The target is a relaxase/mobilization nuclease domain-containing protein from Lactobacillales.

Target sequence: PTWKDQIRQAVDHTMQNPLIRDFQAFQADLKQQAVKVWERGKHLTYQLLGTNYKSRGTKLGLDYEKETIFNELASRQTQARINQQPVRTINATIDPAQSNPGRTPKLPGHSDSTASHS

Starting nanobody, numbered sequentially along the chain: QVQLQESGGGLVQAGGSLRLSCAASGSFLSFYRTGWYRQAPGKEREQVAGILTSGTTAYADSVKGRFTISRDNDTVYLQMNSLKPEDTAVYYCAARERPAGGSYGSYDYWGQGTQVTVSS

The two are predicted to dock like this:
């Protein structure tokens, strides 16, 4: 694969992990794949670490542009906050009056695979 | 094996509209992303629009505000408004499968293309 394809594959791998929800996490995961990414104005620039090979996201394709990446990460962060809101219909947090030794409702904020609709 | 079929191309006057459809064998929800590409004679293929499973969309600058990508379970659409002669091209639907376990190169599936011709 070309050096641009290596960058594309690393970004695709990172973005397939739904727990990558902000730019700092995006950067960190890419760095573990030997890809550095940073903002330059309206663009992202990607570089294979250990080389001078770097490219703007626009040269890699729409899926690698700043707007696409940031919109997707923002969407993931919004969905994570929705999933972490106290679940009123479960109302597990009203149990202080009911003493809860054997009841194990899911903790708010740890249900990252819930069936919440967005 | 995924099979993609485009439809909706044709001849239209400048300023007009067309709606392209791309049907897949199986659900588009299994794809990490799908999108529309175009290729004019003598030019390289370029992506004009994309949509992720989350619903996040992306557009080339040349089509922003005029083209809208959308999908349902079985079909991805491209609504093309305010068409210009420079939009004349063969339009391709494409999809990339979500790999299990993070192991893998992505797959690209392509339709056979549908011609869009915008007369001045």
């Amino acid at each position: 694969p070309t050096w641009k394809d290596q960058i594309r594959q690393a970004v695709d791998h990172t973005m397939q992990n739904p727990l990558i929800r902000d730019f700092q996490a995006f950067q960190a995961d890419l760095k573990q794949q030997a890809v550095k990414v940073w903002e330059r104005g309206k663009h992202l620039t990607y570089q294979l670490l250990g080389t001078n090979y770097k490219s703007r996201g626009t040269k890699l394709g729409l899926d690698y542009e700043k707007e696409t990446i940031f919109n997707e990460l923002a969407s993931r962060q919004t969905q994570a906050r929705i999933n972490q809101q106290p679940v009123r219909t479960i109302n597990a947090t009203i149990d202080p009056a009911q003493s809860n030794p054997g009841r194990t409702p899911k903790l708010p904020g740890h249900s990252d695979s819930t069936a919440s609709h967005s | 094996q995924v099979q993609l079929q485009e439809s909706g191309g044709g001849l239209v006057q400048a300023g007009g509209s067309l709606r392209l459809s791309c049907a897949a064998s199986g659900s588009f929800l299994s794809f990490y992303r799908t999108g529309w590409y175009r290729q004019a004679p003598g030019k390289e293929r370029e992506q004009v629009a994309g949509i992720l499973t989350s619903g996040t969309t992306a557009y080339a600058d040349s089509v922003k505000g005029r083209f809208t990508i959308s999908r349902d379970n079985d079909t991805v659409y491209l609504q093309m408004n305010s068409l210009k002669p420079e939009d004349t091209a063969v339009y391709y639907c494409a999809a990339r499968e979500r790999p299990a376990g993070g192991s893998y190169g992505s797959y690209d599936y392509w339709g056979q293309g549908t011609q869009v011709t915008v007369s001045s």

All structures and binding outcomes here are computational predictions, not measurements.

Our model suggests that S106→G, in the nanobody's CDR3, does not affect recognition of the target. The serine only grazes target D12, and the glycine makes no lasting contact in a shifted pose, so there seems little to lose. The starting design remains the reference, the best so far.

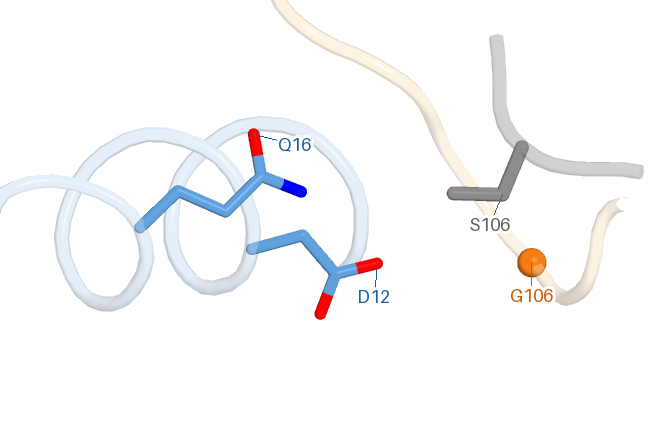
S106→G near target D12 and Q16, with the old side chain gray, the new one orange and target residues blue. Only one of the repeated predictions is pictured each time, with dashes for its possible hydrogen bonds; the text follows the consensus of the predictions, so the two can differ.

With S54→Y in CDR2, predicted binding deteriorates versus the reference. The serine hydrogen-bonds to target E72, whereas the variant cannot be placed reliably. Tyrosine keeps a hydroxyl, but probably holds it too far out to make the same bond.

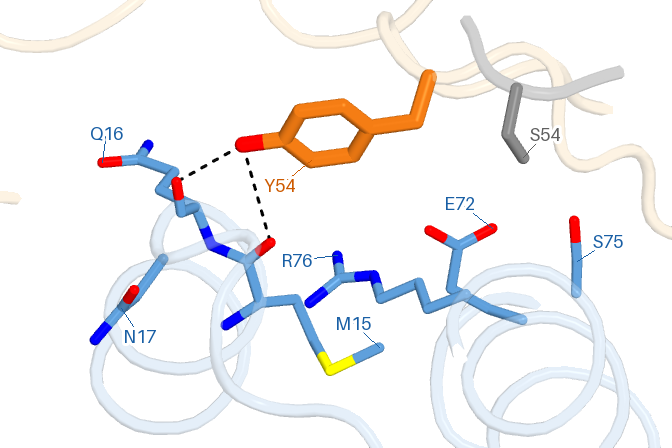
S54→Y with target E72, S75 and R76.

Combining Y32→M and R33→F in CDR1 with A58→V in CDR2 seems to diminish predicted affinity sharply. In the reference, Y32 lies against target M15 and Q16, and A58 against target T68. R33 forms salt bridges with target D12 and D63 and a hydrogen bond with Y64. No dependable pose emerges. Losing that positive charge is a likely cause, though the mutations cannot be separated.

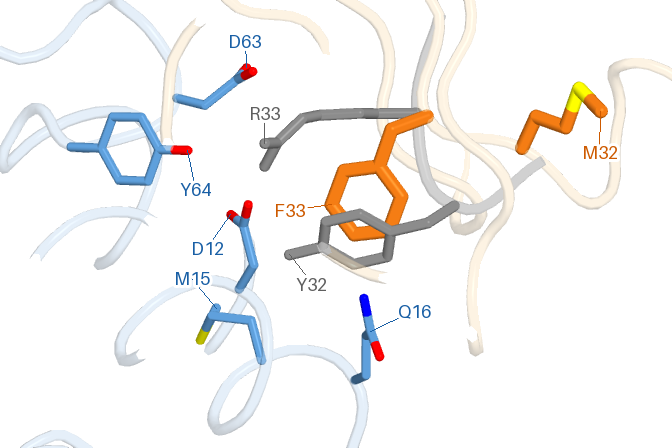
R33→F and Y32→M laid onto the reference pose, with target D12, M15, Q16, D63 and Y64.

The set R33→Y, R98→K and S106→R underperforms the reference in predicted binding. The CDR3 residues R98 and S106 merely brush target Q16 and D12, respectively, so suspicion falls on R33, whose salt bridges tyrosine cannot make. The pose is uncertain, and the extra arginine in CDR3 does not rescue the variant.

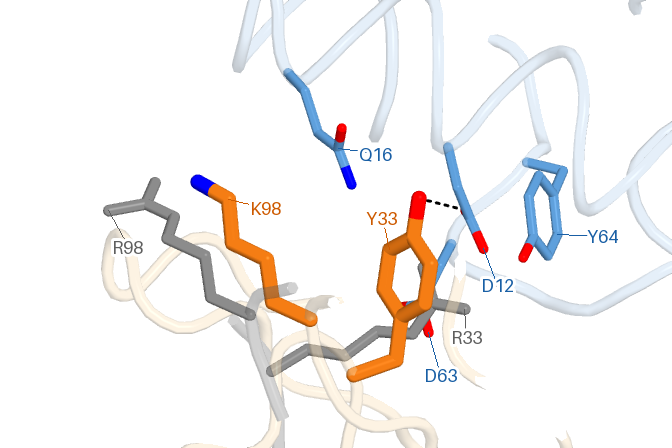
R33→Y and R98→K with target D12, Q16, D63 and Y64.

Next come P99→I, G102→S and S106→G, all in CDR3, and the result is predicted to bind more tightly than the reference. I99 has less contact with target Q16 than the proline did, position 102 still has no stable partner, and G106 skims target R8 and Y64. But the pose shifts, and nanobody Y107 gains a hydrogen bond to target D63. Since S106→G was neutral alone, the gain seems to need at least one of the others, perhaps to reshape the loop. This variant becomes the reference.

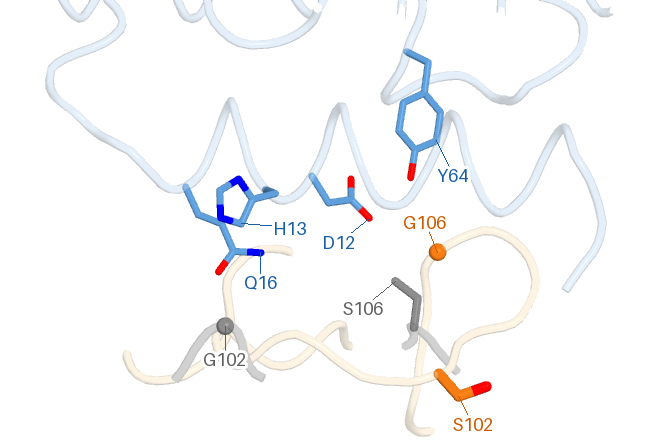
S106→G and G102→S with target D12, H13, Q16 and Y64.

Given T53→S and T56→L in CDR2, the variant is expected to fall far short of the reference. T53 has no regular partner, but T56 rests against target N71 and E72 and hydrogen-bonds to E72. Leucine cannot make that bond, which may be why no convincing pose is found.

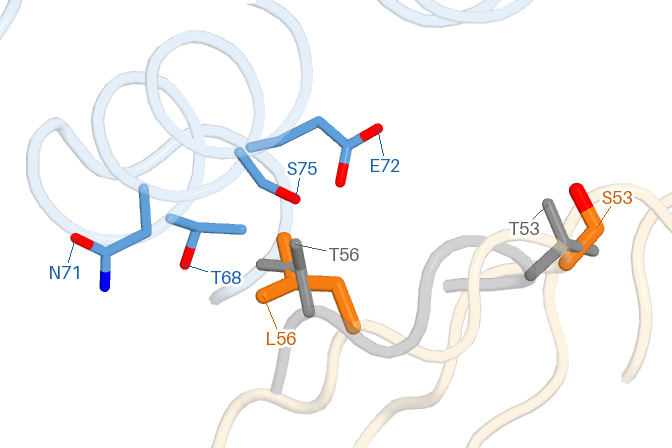
T56→L and T53→S with target T68, N71, E72 and S75.

The model suggests that S54→N greatly hinders recognition, and it leaves the pose unresolved. Asparagine could in principle take over the serine's hydrogen bond to target E72, but its amide is larger and differently oriented. Polarity alone is apparently not enough here.

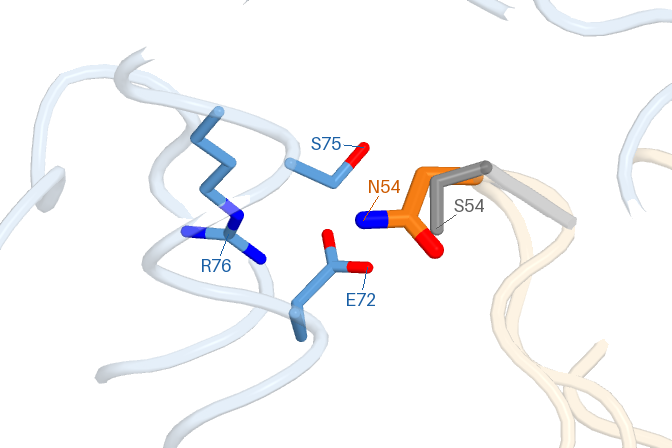
S54→N laid onto the reference pose, with target E72, S75 and R76.

With T56→E, predicted binding deteriorates severely. The hydroxyl that bonds to target E72 gives way to a carboxylate, and the variant has no reliable placement. Losing a donor while bringing like charges together is a plausible explanation.

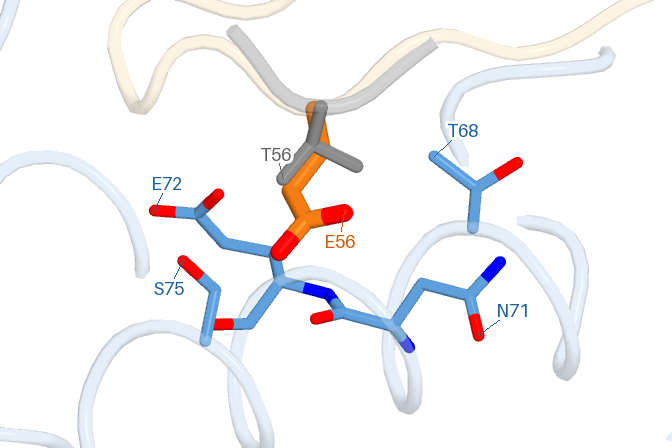
T56→E laid onto the reference pose, with target T68, N71, E72 and S75.

Together, L52→S and S54→T in CDR2 and R98→L in CDR3 seem to lower predicted affinity. S52 replaces the leucine's packing against target E72 with a hydrogen bond, and T54 keeps its bond to E72 while adding packing. However, the backbone hydrogen bond that R98 makes with target Q16 in this reference disappears, leaving L98 only glancing at D12 and Q16. The pose shifts, and nanobody Y32 no longer lies against Q16. Extra bonding at E72 apparently does not offset these losses.

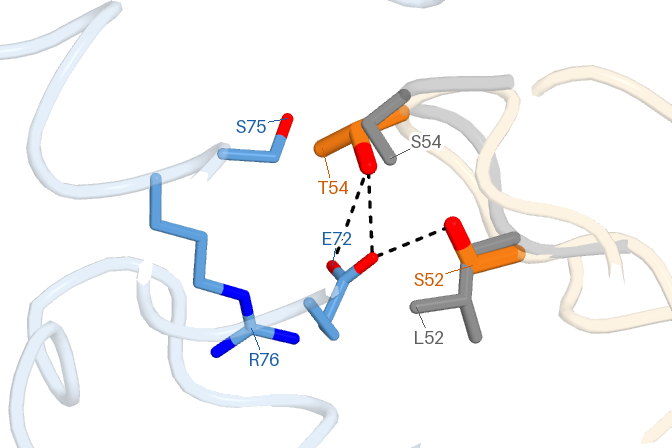
S54→T and L52→S, the old binder laid onto the new pose, with target E72, S75 and R76.

The set Y32→K, A58→Y and S103→D, spanning all three CDRs, badly underperforms the reference in the prediction. Y32 had covered target D12, M15 and Q16, A58 had nestled against target L62 and T68, and S103 had just reached target D5. Crowding at 58, loss of the ring at 32 or repulsion at 103 could each contribute, and the pose is too uncertain to tell.

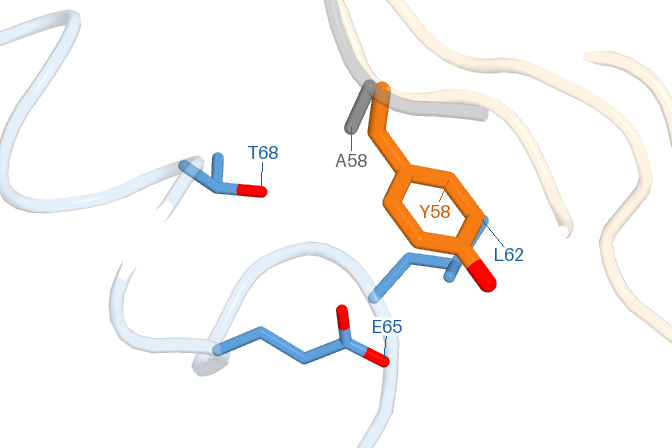
A58→Y laid onto the reference pose, with target L62, E65 and T68.

Then it is A58→N on its own, and this variant is predicted to be a tighter binder than the reference. In a shifted pose, asparagine preserves the alanine's packing against target L62 and T68 and adds hydrogen bonds to D63 and T68. A compact amide seems to fit the space while reaching polar groups that a methyl cannot use. This is the new reference.

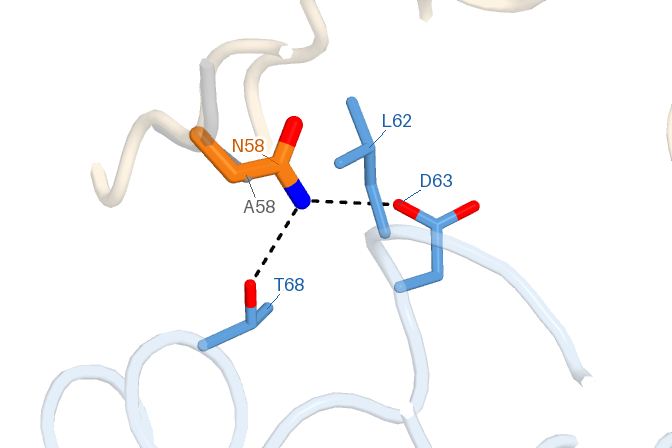
A58→N with target L62, D63 and T68.

Given Y32→V and N58→K, binding is expected to fall well below the reference. Valine removes the ring lying on target M15 and Q16, and lysine replaces the amide bonded to target D63 and T68. The pose is unresolved. A positive charge might seem suited to this acidic neighborhood, but lysine may be too long, and the change at 32 clouds the reading.

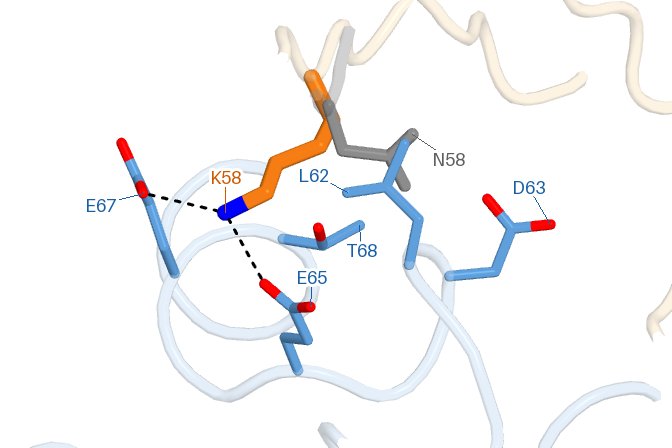
N58→K with target L62, D63, E65, E67 and T68.

Our model suggests that S103→Q in CDR3 leaves recognition about the same. The serine makes only marginal contact with target Q16 and the glutamine has no persistent partner, as expected for a peripheral position. The reference stays.

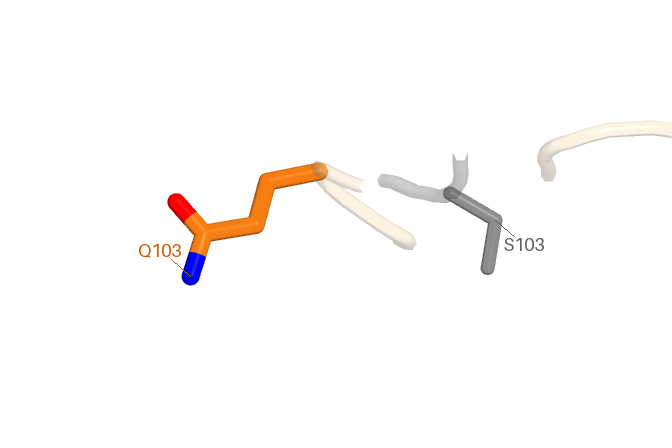
S103→Q, with no target residue close enough to be drawn.

With T34→I in CDR1 and G105→S in CDR3, predicted binding improves over the reference. Position 34 has no sustained target contact before or after, and S105 gives up the glycine's faint contact with target Q9 and D12. As the pose shifts, nanobody R96 gains a hydrogen bond to target Y64, while Y32 loses its packing on target M15 and Q16. The benefit is presumably indirect and cannot be assigned to either mutation. Both are carried into the new reference.

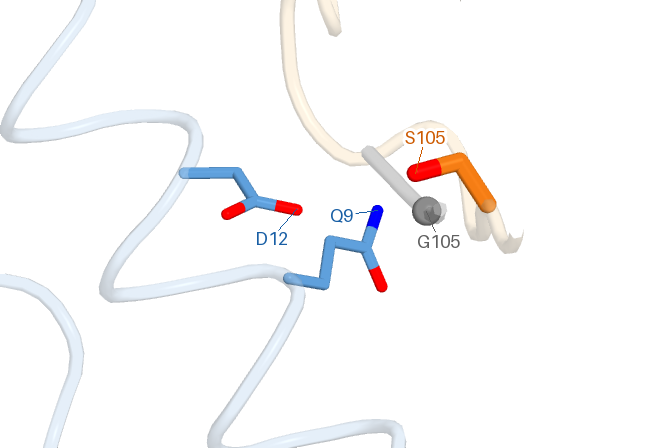
G105→S with target Q9 and D12.

The combination of R33→H, N58→V and G101→H seems to cut predicted affinity drastically. Histidine is shorter than R33 and mostly neutral, a poor partner for target D12 and D63. Valine cannot reproduce the hydrogen bonds from N58 to target D63, T68 and now the L62 backbone. G101, in CDR3, only brushed target H13. No credible pose remains, probably because both polar anchors go at once.

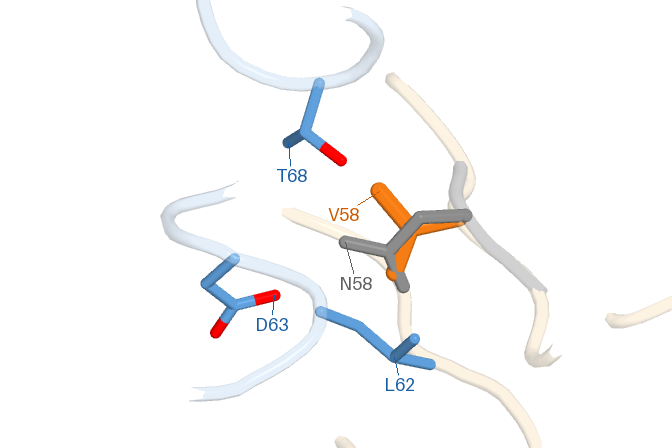
N58→V laid onto the reference pose, with target L62, D63 and T68.

Set against the reference, L52→R underperforms by a wide predicted margin. The arginine lies against target E72, as the leucine did, without forming a salt bridge. The pose shifts and nanobody T56 gains packing on target N71, but N58 loses its bonds to target D63 and the L62 backbone, and R96 its bond to target Y64. The longer side chain appears to unseat contacts elsewhere.

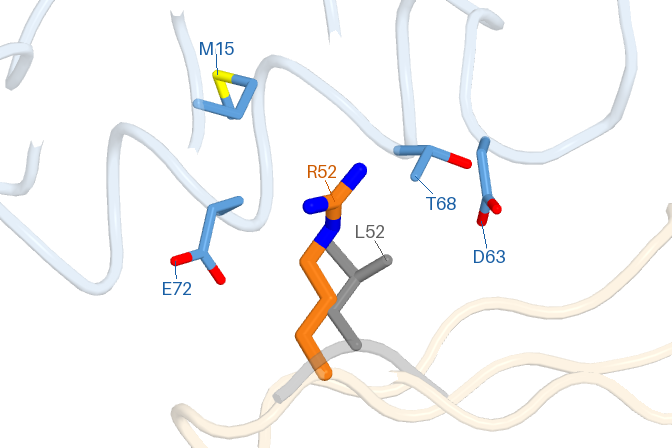
L52→R with target M15, D63, T68 and E72.

Here it is S54→Y, T56→R and S102→N, and the result is predicted to be a far looser binder than the reference. S102 has no fixed partner, but S54 and T56 both hydrogen-bond to target E72. The variant cannot be positioned with confidence. S54→Y was already unfavorable alone, and an arginine near the acid does not make up the loss.

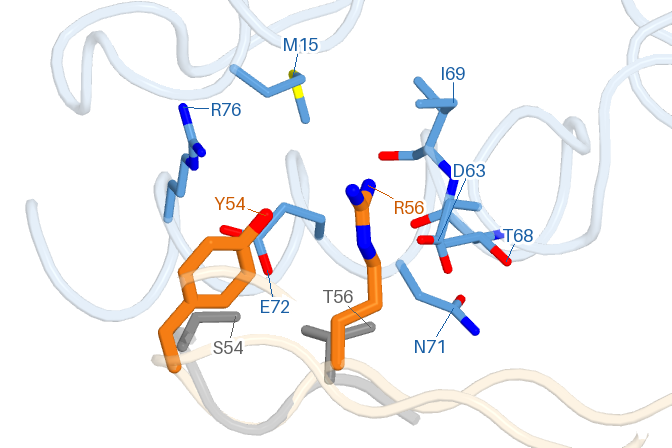
T56→R and S54→Y with target T68, N71, E72 and R76.

Given R33→K, the variant is expected to fall short of the reference. Lysine retains the salt bridges to target D12 and D63 and the hydrogen bond to Y64. It even adds packing on D63, while nanobody R96 gains packing on D12. These contacts do not explain the drop, though arginine's broad guanidinium may bridge the acids with better geometry.

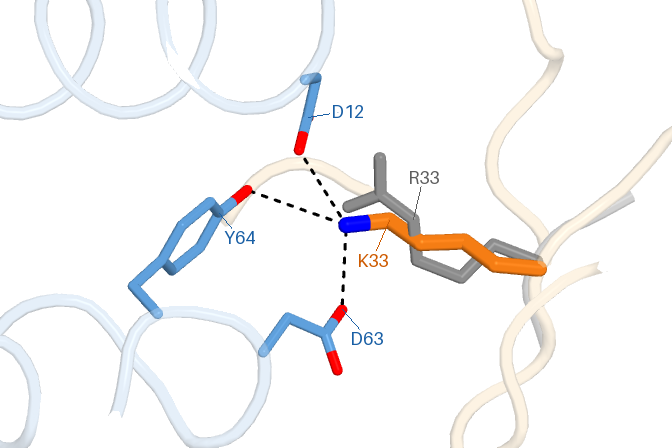
R33→K with target D12, D63 and Y64.

The model suggests that I99→W in CDR3 makes little difference to recognition. In the reference, I99 rests on target D12 and makes a backbone hydrogen bond with Q16. The tryptophan only grazes Q16 in a shifted pose, and the contacts do not show why that costs so little. The reference is unchanged.

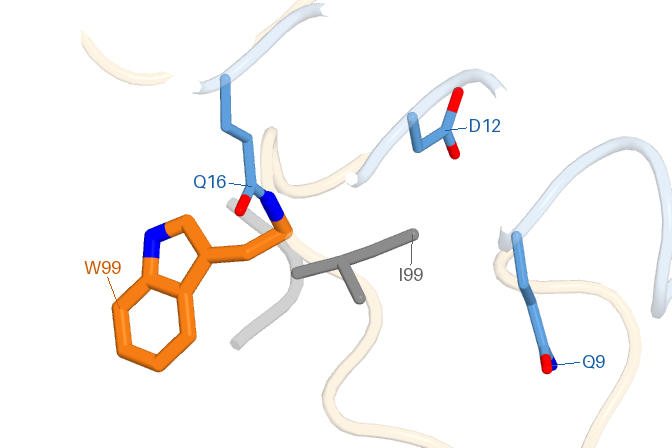
I99→W with target Q9, D12 and Q16.

The best design overall carries T34→I, A58→N, P99→I, G102→S, G105→S and S106→G. It is predicted to bind far better than the start, with a confidently modelled interface.

Final nanobody: QVQLQESGGGLVQAGGSLRLSCAASGSFLSFYRIGWYRQAPGKEREQVAGILTSGTTNYADSVKGRFTISRDNDTVYLQMNSLKPEDTAVYYCAARERIAGSSYSGYDYWGQGTQVTVSS

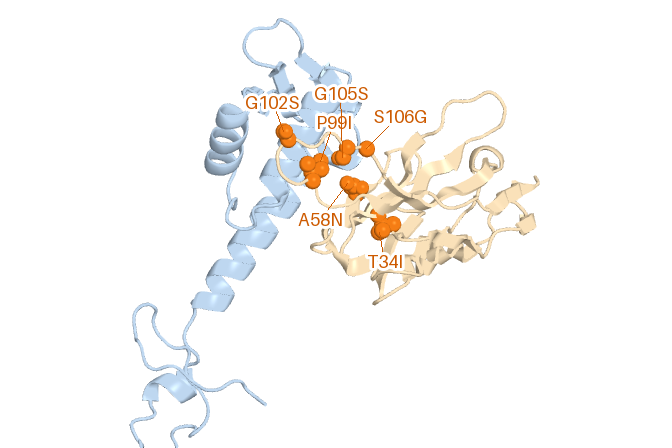
The final complex, with the target pale blue, the nanobody pale orange and side chains that differ from the start as orange spheres.

The predictions favor a binder that meets this acidic, helical surface with well-placed hydrogen-bond donors. Arginine at nanobody position 33 bridges target D12 and D63 and bonds to Y64, and even lysine is computed to serve less well. Nanobody R96 also engages D12 and Y64. In the framework, K64 pairs with target E67 and Q47 rests on target L62, although neither they nor R96 were varied.

In CDR2, the predictions favor short hydroxyl side chains at 54 and 56 for target E72, with leucine at 52 packed against it. At 58 they favor asparagine, which links target L62, D63 and T68 and is the only gain traced to a single mutation. CDR3 is more forgiving at 99, 103 and 106, and its shape may matter more than its individual contacts.

The changes to avoid, on these predictions, are replacing R33, putting large side chains at 52 or 54, and placing an acid at 56. Bulky or hydrophobic replacements at 56 and 58 also fare badly, though only tested alongside other mutations. Adding positive charge near the target's acids is no shortcut, since the predictions appear to reward fit as much as charge.